The target is a CENP-V/GFA domain-containing protein from Pleosporales: MIGSCFCGKVAFSFNEATINNTVLCHCTNCKRITGSLFSTNISVSSSDFEVQGTPKTFSFDSGQGPVFEIFFCGECSCVLWKTTNAPALAKFTILQAGCLKDGCDEFLPDGEIFVGERCAWLKPLEGAQQSLGPFLRAEKAVQDA

The starting design is a 69-residue minibinder: GLSEEEREDYQETLKEALEALNRAAAGKPSESDEEADAAIDAFVESLSDEQLMALYWKYGMAAFILKNQ

Folding the sequences together gives this model.
Amino acid sequence: MIGSCFCGKVAFSFNEATINNTVLCHCTNCKRITGSLFSTNISVSSSDFEVQGTPKTFSFDSGQGPVFEIFFCGECSCVLWKTTNAPALAKFTILQAGCLKDGCDEFLPDGEIFVGERCAWLKPLEGAQQSLGPFLRAEKAVQDA
Amino acid sequence: GLSEEEREDYQETLKEALEALNRAAAGKPSESDEEADAAIDAFVESLSDEQLMALYWKYGMAAFILKNQ
Repeated sequence: MIGSCFCGKVAFSFNEATINNTVLCHCTNCKRITGSLFSTNISVSSSDFEVQGTPKTFSFDSGQGPVFEIFFCGECSCVLWKTTNAPALAKFTILQAGCLKDGCDEFLPDGEIFVGERCAWLKPLEGAQQSLGPFLRAEKAVQDA
Repeated sequence: GLSEEEREDYQETLKEALEALNRAAAGKPSESDEEADAAIDAFVESLSDEQLMALYWKYGMAAFILKNQ
């Protein structure tokens, strides 16, 4: 799969098979980073993630311990992906789904995270798992509990 | 600190992750182990908010990672 910034000067590719999950994130940081009411985050393995061009970066402390690094195009300002030192996420690159060439029609989010921060007039996605924190549960554990 | 709802949600996610990791370490990723799961549940319920958050950020994706292997 491939994606790029608005002007095309920063592009990326990855193997679809390395997608771990896709979430809508309602946290305040994701809202401020994207300028949207939520972000659509696709977590992919960093080992198959390839970049063309040179993005700019911005780092910040999440306030919960992990540090995040945001990768954006210095020419058109498009935010493309982020990484983090959080051990659970350290092997992943977290993409903005809006940067994908073919758009978002080919996948459904696994769930929504930080749902306590959801803008009140947005409705939960039907059938999507809702989490107050940064992680979803896998379906298997709900059945085996 | 965490709200009661946040604590419960984070605990359930961490329990799932540790149970999945334990089954994978034993070479039995699809099999439940009621005694081990009960011990993991008790351990997770005993954590302070700070301990819970640290382990949650360390292991919170483990079940998804194992599911995708």

The site consists mainly of target loops. Binder helix 1 runs along the target's S131–A141 stretch. Helix 3 meets that stretch too, and also reaches the target's N20, N21, Q64, P66, F68, A86–A88, F92 and D110. All structures and binding outcomes here are computed predictions, not measurements.

## Design 1: A63G

With A63G in place, predicted binding is about the same as for the starting design. Alanine, in helix 3, only grazes the target's A138, and glycine does likewise. The methyl group seems to contribute little, and A63 stays.

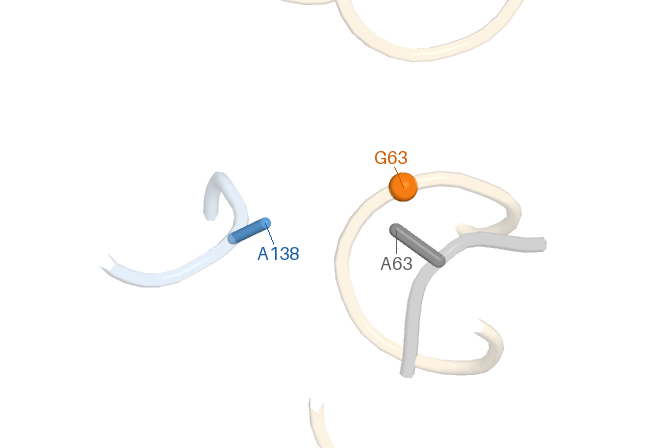
A63G beside the target's A138, with the old side chain in gray, the new one in orange and target residues in blue. In every panel, a dashed line is a polar contact in that particular model; some don't hold up in repeat predictions, and the text doesn't count them.

## Design 2: E5D/T13R

The E5D/T13R variant's predicted engagement with the target fades sharply. Originally, E5 in helix 1 brushes the target's L132, and T13 rests against its R137. The variant has no reliable pose from which to read new contacts. An arginine at 13 could repel R137, but the two mutations cannot be separated. Neither is kept.

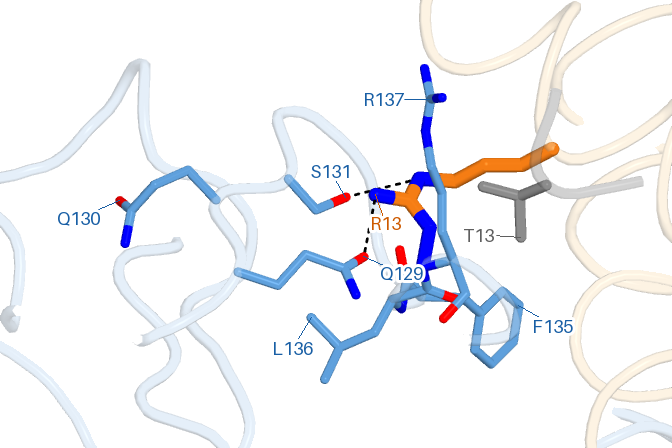
T13R with the target's Q129–S131 and F135–R137.

## Design 3: D9R

The model suggests that D9R severely impairs recognition of the target. D9, in helix 1, hydrogen-bonds to the target's S131 and the backbone of L132, while the variant cannot be placed with confidence. A long, positive side chain near the target's R137 is plausibly a poor substitute for a short, negative one. D9 stays.

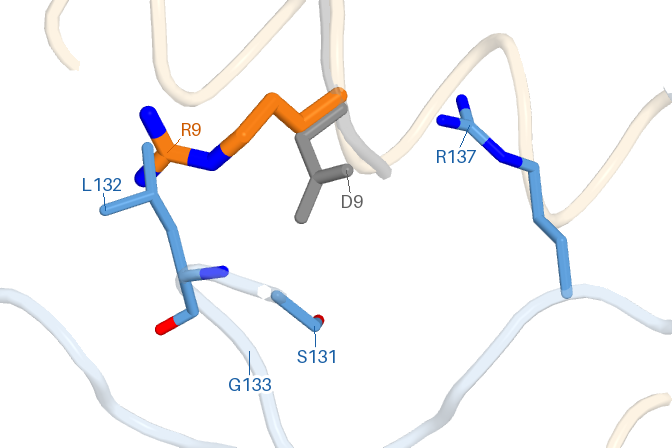
D9R laid onto the earlier design's pose, with the target's S131, L132, G133 and R137.

## Design 4: Y56I

Predicted binding after Y56I is much stronger. The tyrosine in helix 3 lies against the target's G133, P134 and F135 and hydrogen-bonds to the F135 backbone. Isoleucine keeps only the packing on F135, but the binder's Y10 now reaches P134 and its T13 reaches F135. The smaller hydrophobic side chain may let helix 1 settle against this loop, outweighing the lost bond. This becomes the best design so far.

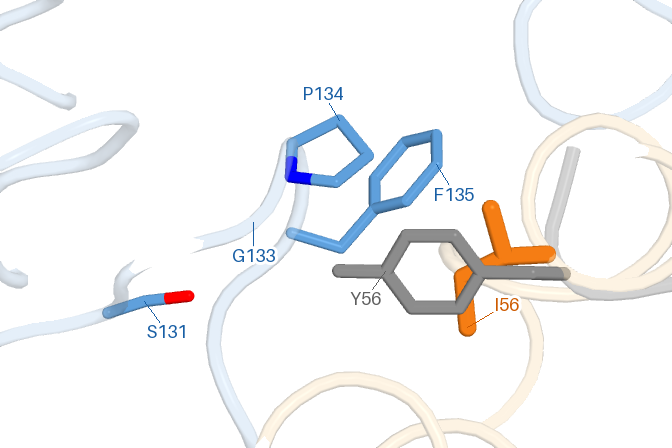
Y56I with the target's S131 and G133–F135.

## Design 5: E5A/M61N

The E5A/M61N variant, set against the best design so far, is predicted to be a stronger binder. Position 5 skims the target's L132 before and after. In helix 3, M61 packs against the target's N20, N21, A88 and F135. Asparagine gives up the first two but adds a hydrogen bond to the A88 backbone, and the binder's Y10 gains one to the target's Q64. A short amide suits an exposed backbone, though the gain belongs to the pair of mutations. Both are carried forward.

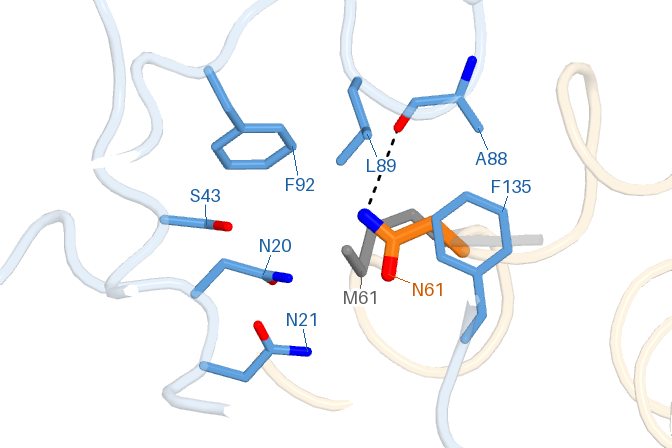
M61N with the target's N20, N21, S43, A88, L89, F92 and F135.

## Design 6: G60F

With G60F in place, modelled binding is far weaker than for the best design so far. The glycine in helix 3 sits just within reach of the target's A88, F135 and L136. Phenylalanine presses against A88, L89, P134 and F135, while the binder's D9 loses its hold on S131 and L132. The ring probably takes up space needed for a close fit and shifts helix 1. G60 stays.

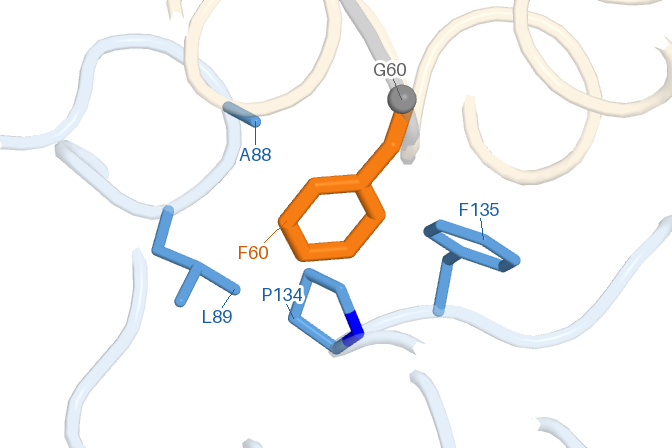
G60F with the target's A88, L89, P134 and F135.

## Design 7: T13V/N61D

The T13V/N61D variant's computed engagement with the target drops steeply. Valine still packs on the target's R137 and adds F135, but lacks the hydroxyl for threonine's hydrogen bond to R137. Aspartate trades asparagine's bond to the A88 backbone for one to the target's N20, perhaps because a carboxylate cannot donate a hydrogen bond. The salt bridge between the binder's D9 and R137 also goes. Either mutation could be responsible, and both are dropped.

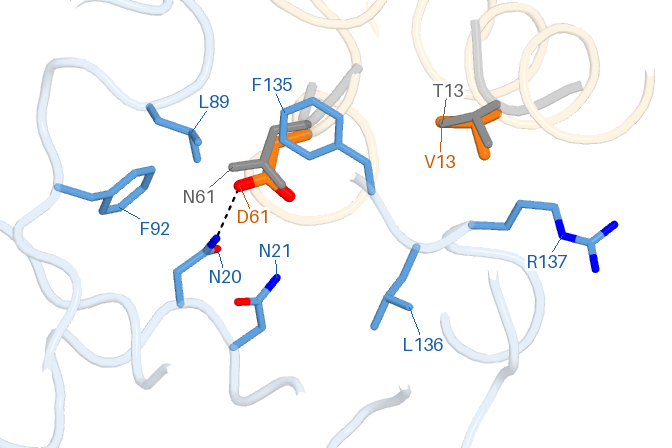
T13V/N61D with the target's N20, N21, L89, F92 and F135–R137.

## Design 8: F64W

Per the model, F64W probably enhances recognition of the target. The phenylalanine in helix 3 lies against the target's N21, D110, L136, R137 and A138. Tryptophan leaves A138, keeps the others, extends to N20 and A141, and hydrogen-bonds to the N20 backbone. The indole appears to suit this partly polar patch by combining a broad face with an NH donor. F64W joins Y56I and E5A/M61N in the best design so far.

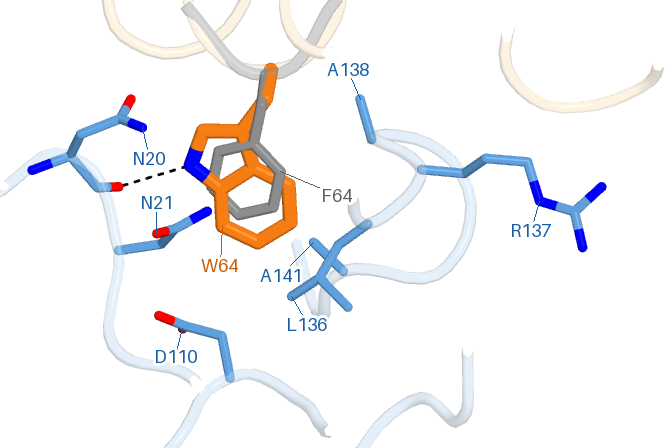
F64W with the target's N20, N21, D110, L136–A138 and A141.

## Design 9: M53L

Expected binding after M53L is essentially the same. Methionine and leucine both pack against the target's Q64 from helix 3, so either medium-sized hydrophobic side chain seems adequate. M53 is retained.

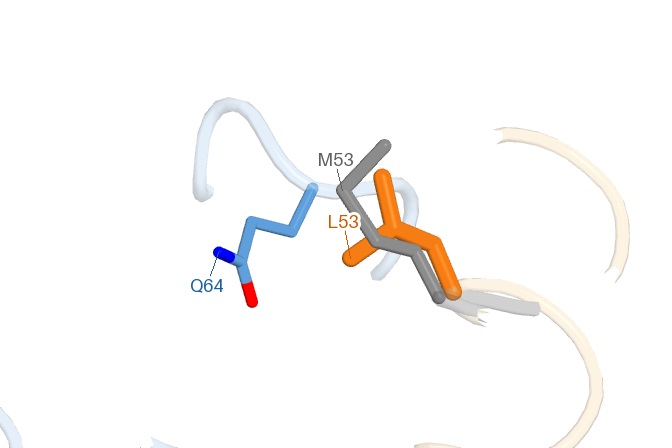
M53L beside the target's Q64.

## Design 10: A63Q

The A63Q variant is modelled as a weaker binder than the best design so far. Alanine grazes the target's A138, and glutamine adds only a faint touch on N21. Next door, the binder's W64 loses its hydrogen bond to the N20 backbone and its packing on N21 and D110. The longer side chain seems to unsettle its neighbor while offering little itself. A63 stays.

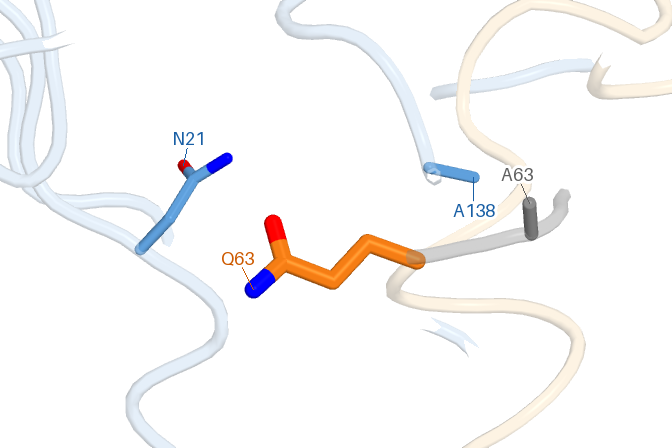
A63Q with the target's N21 and A138.

## Design 11: Y10N

With Y10N in place, predicted binding roughly matches the best design so far. The tyrosine in helix 1 hydrogen-bonds to the target's Q64 and packs on G133 and P134, whereas asparagine only skims the latter two. The binder's M53 and W57 also lose Q64, but M53 picks up P134, I56 picks up F135, and D9 gains a backbone hydrogen bond with R137. These shifts may compensate for the missing ring. Y10 is retained.

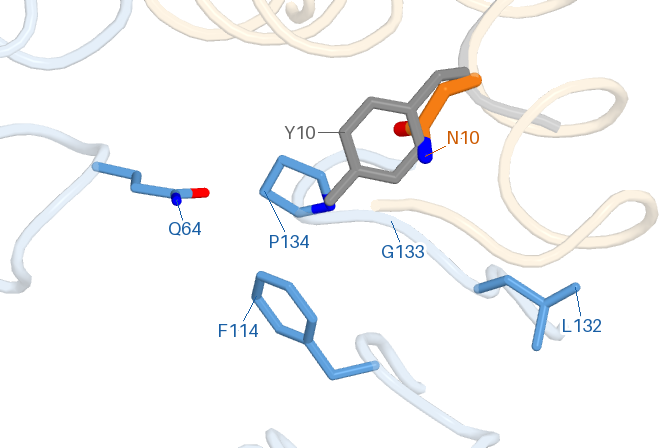
Y10N with the target's Q64, F114 and L132–P134.

## Design 12: T13I/W64N

The T13I/W64N variant's engagement with the target is predicted to fall off greatly. Position 13 moves its packing from the target's R137 to F135. Asparagine at 64 hydrogen-bonds to the backbone of L136 and A138 but packs only on A138, surrendering tryptophan's broad footprint. That lost surface is a plausible cause, although T13I may share the blame. Neither is kept.

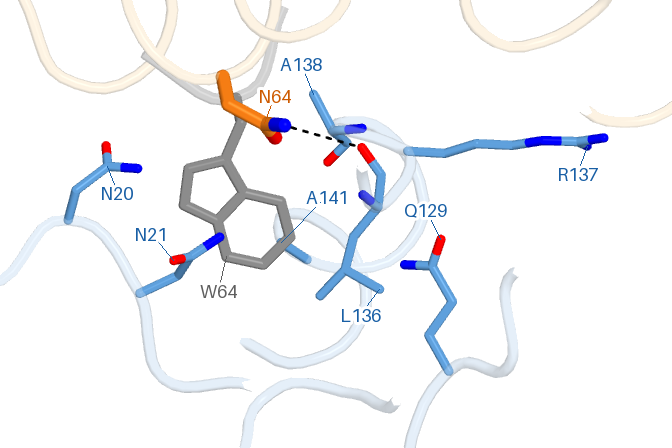
W64N with the target's N20, N21, Q129, L136–A138 and A141.

## Design 13: A5N

According to the model, A5N probably leaves recognition of the target intact. Asparagine, like alanine, makes only glancing contact with the target's L132, as suits a position at the edge of the interface. A5 stays.

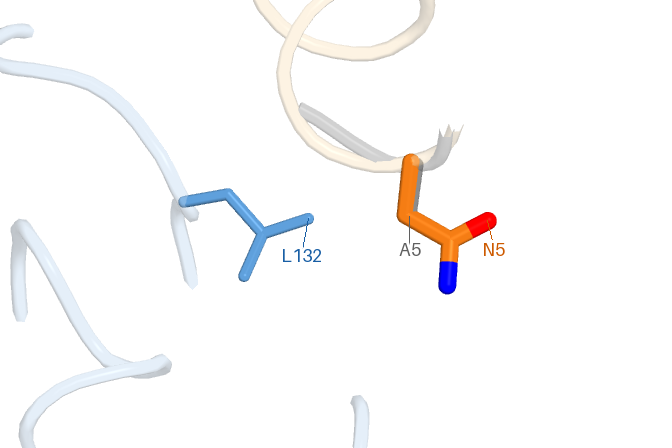
A5N beside the target's L132.

## Design 14: A5V

Computed binding after A5V is about the same. Valine turns alanine's light touch on the target's L132 into real packing, yet this peripheral hydrophobic contact brings no evident benefit. A5 is retained.

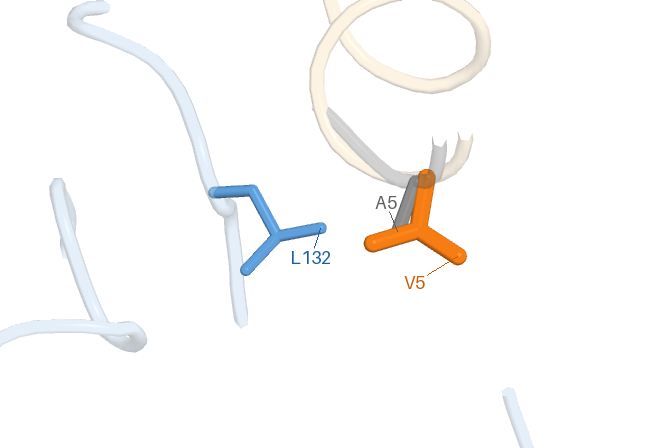
A5V beside the target's L132.

## Design 15: D9W

The D9W variant, set against the best design so far, is predicted to be a weaker binder. Here D9 forms a salt bridge with the target's R137, packs on L132 and hydrogen-bonds to its backbone. Tryptophan bonds to S131 and spreads over L132–P134, but loses both of aspartate's polar links. The binder's Y10 also lets go of the target's Q64 and G133. Together with D9R, this suggests that a small acidic side chain serves better here than a bulky one. D9 stays.

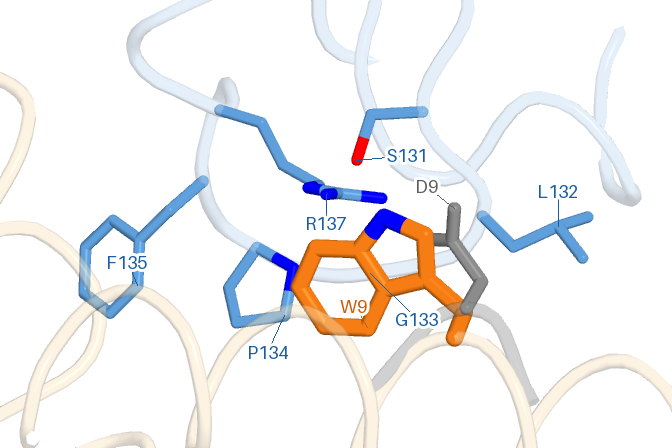
D9W with the target's S131–F135 and R137.

## Design 16: A63T

With A63T in place, modelled binding is weaker than for the best design so far. Threonine hydrogen-bonds to the backbone of the target's A138, which alanine only brushes. However, the binder's E16 loses its bonds to the A138 and E139 backbone, forming a salt bridge with R137 instead. As with glutamine, a side chain larger than alanine seems to disturb better contacts nearby. A63 stays.

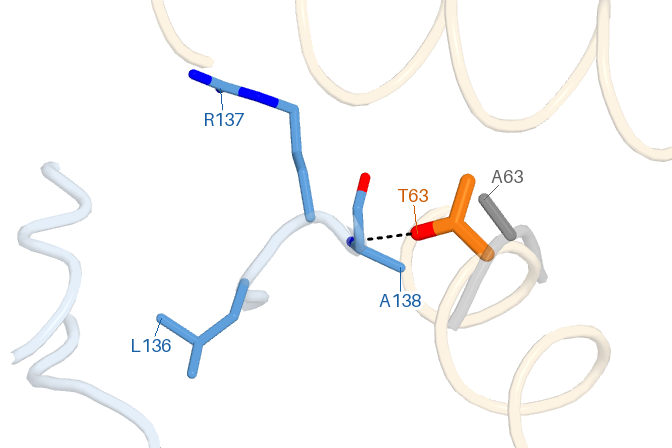
A63T with the target's L136–A138.

## Design 17: W64R

The W64R variant's expected engagement with the target weakens greatly. Arginine still packs on the target's N20 and N21, but swaps the N20 backbone hydrogen bond for one to the R137 backbone and loses packing on D110, L136, R137 and A141. The binder's D9 also loses its salt bridge to R137. A flexible, positive chain probably cannot replace a flat ring, especially beside a target arginine. W64 stays.

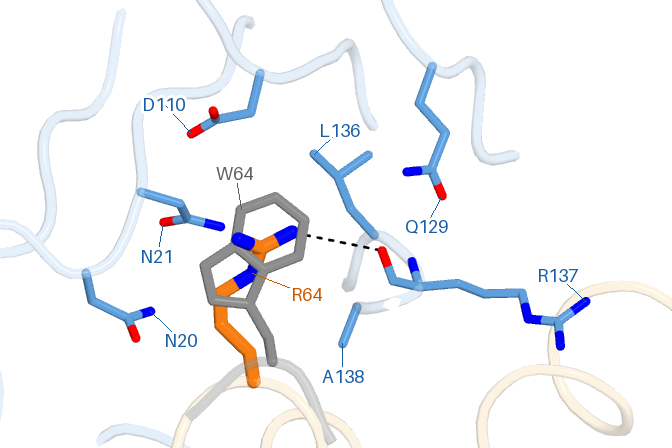
W64R with the target's N20, N21, D110, Q129 and L136–A138.

## Design 18: E16K

The model indicates that E16K badly impairs recognition of the target. E16, in helix 1, packs on the target's R137 and A138 and hydrogen-bonds to the backbone of A138 and E139, despite the like charge of E139. Lysine keeps only the R137 packing. It cannot accept hydrogen bonds from backbone NH groups and brings positive charge toward R137, which likely outweighs any relief of repulsion from E139. E16 stays.

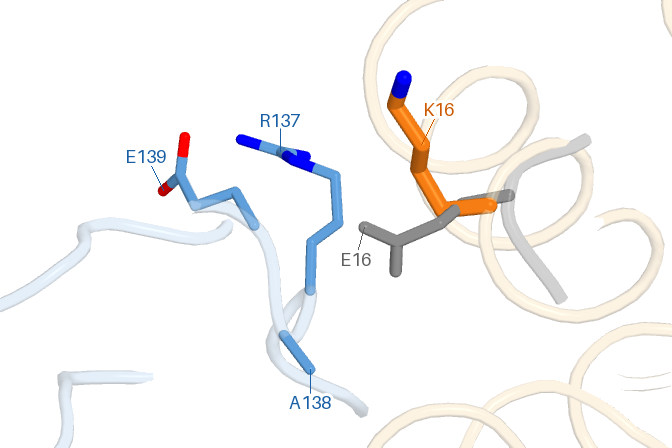
E16K with the target's R137–E139.

## The final design

The best design overall carries E5A/Y56I/M61N/F64W. It has a confidently modelled interface and is predicted to bind far more strongly than the starting design.

Final sequence: GLSEAEREDYQETLKEALEALNRAAAGKPSESDEEADAAIDAFVESLSDEQLMALIWKYGNAAWILKNQ

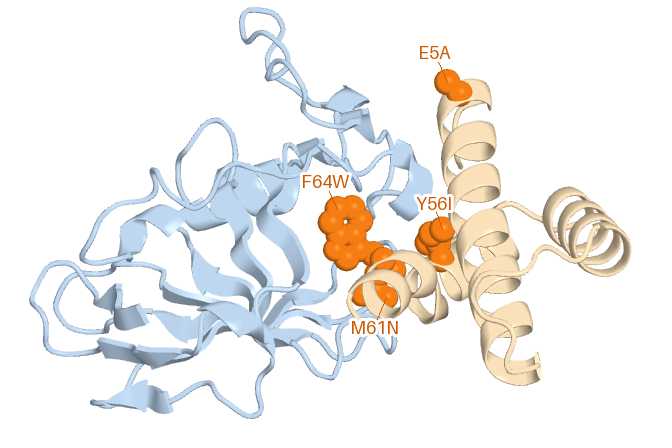
The final complex, with the target in pale blue, the binder in pale orange and side chains that differ from the start as orange spheres.

## What this target wants from a binder

On helix 3, the predictions favor a large aromatic at 64, with tryptophan best among those tried, spanning the target's N20, N21, D110, L136 and R137. They prefer isoleucine to tyrosine at 56, beside the target's P134 and F135. Asparagine at 61 bonds to the target's A88 backbone, though its benefit appears only together with E5A. The binder's W57 packs widely and, like K58, makes a backbone hydrogen bond with A88, but neither position is varied.

On helix 1, the predictions favor acidic side chains at 9 and 16, which engage the target's R137 and the backbone on either side of it. Threonine is the cautious choice at 13: every replacement fares much worse, but always alongside another mutation. There is more latitude at 5 (alanine, asparagine or valine), at 10 (tyrosine or asparagine) and, on helix 3, at 53 (methionine or leucine).

The predictions disfavor positive charge near the target's R137, at binder positions 9, 16 and 64. They also disfavor added bulk at 60 and 63, where glycine at the first and alanine or glycine at the second seem to leave room for the main contacts. New contacts can come at the cost of better ones nearby.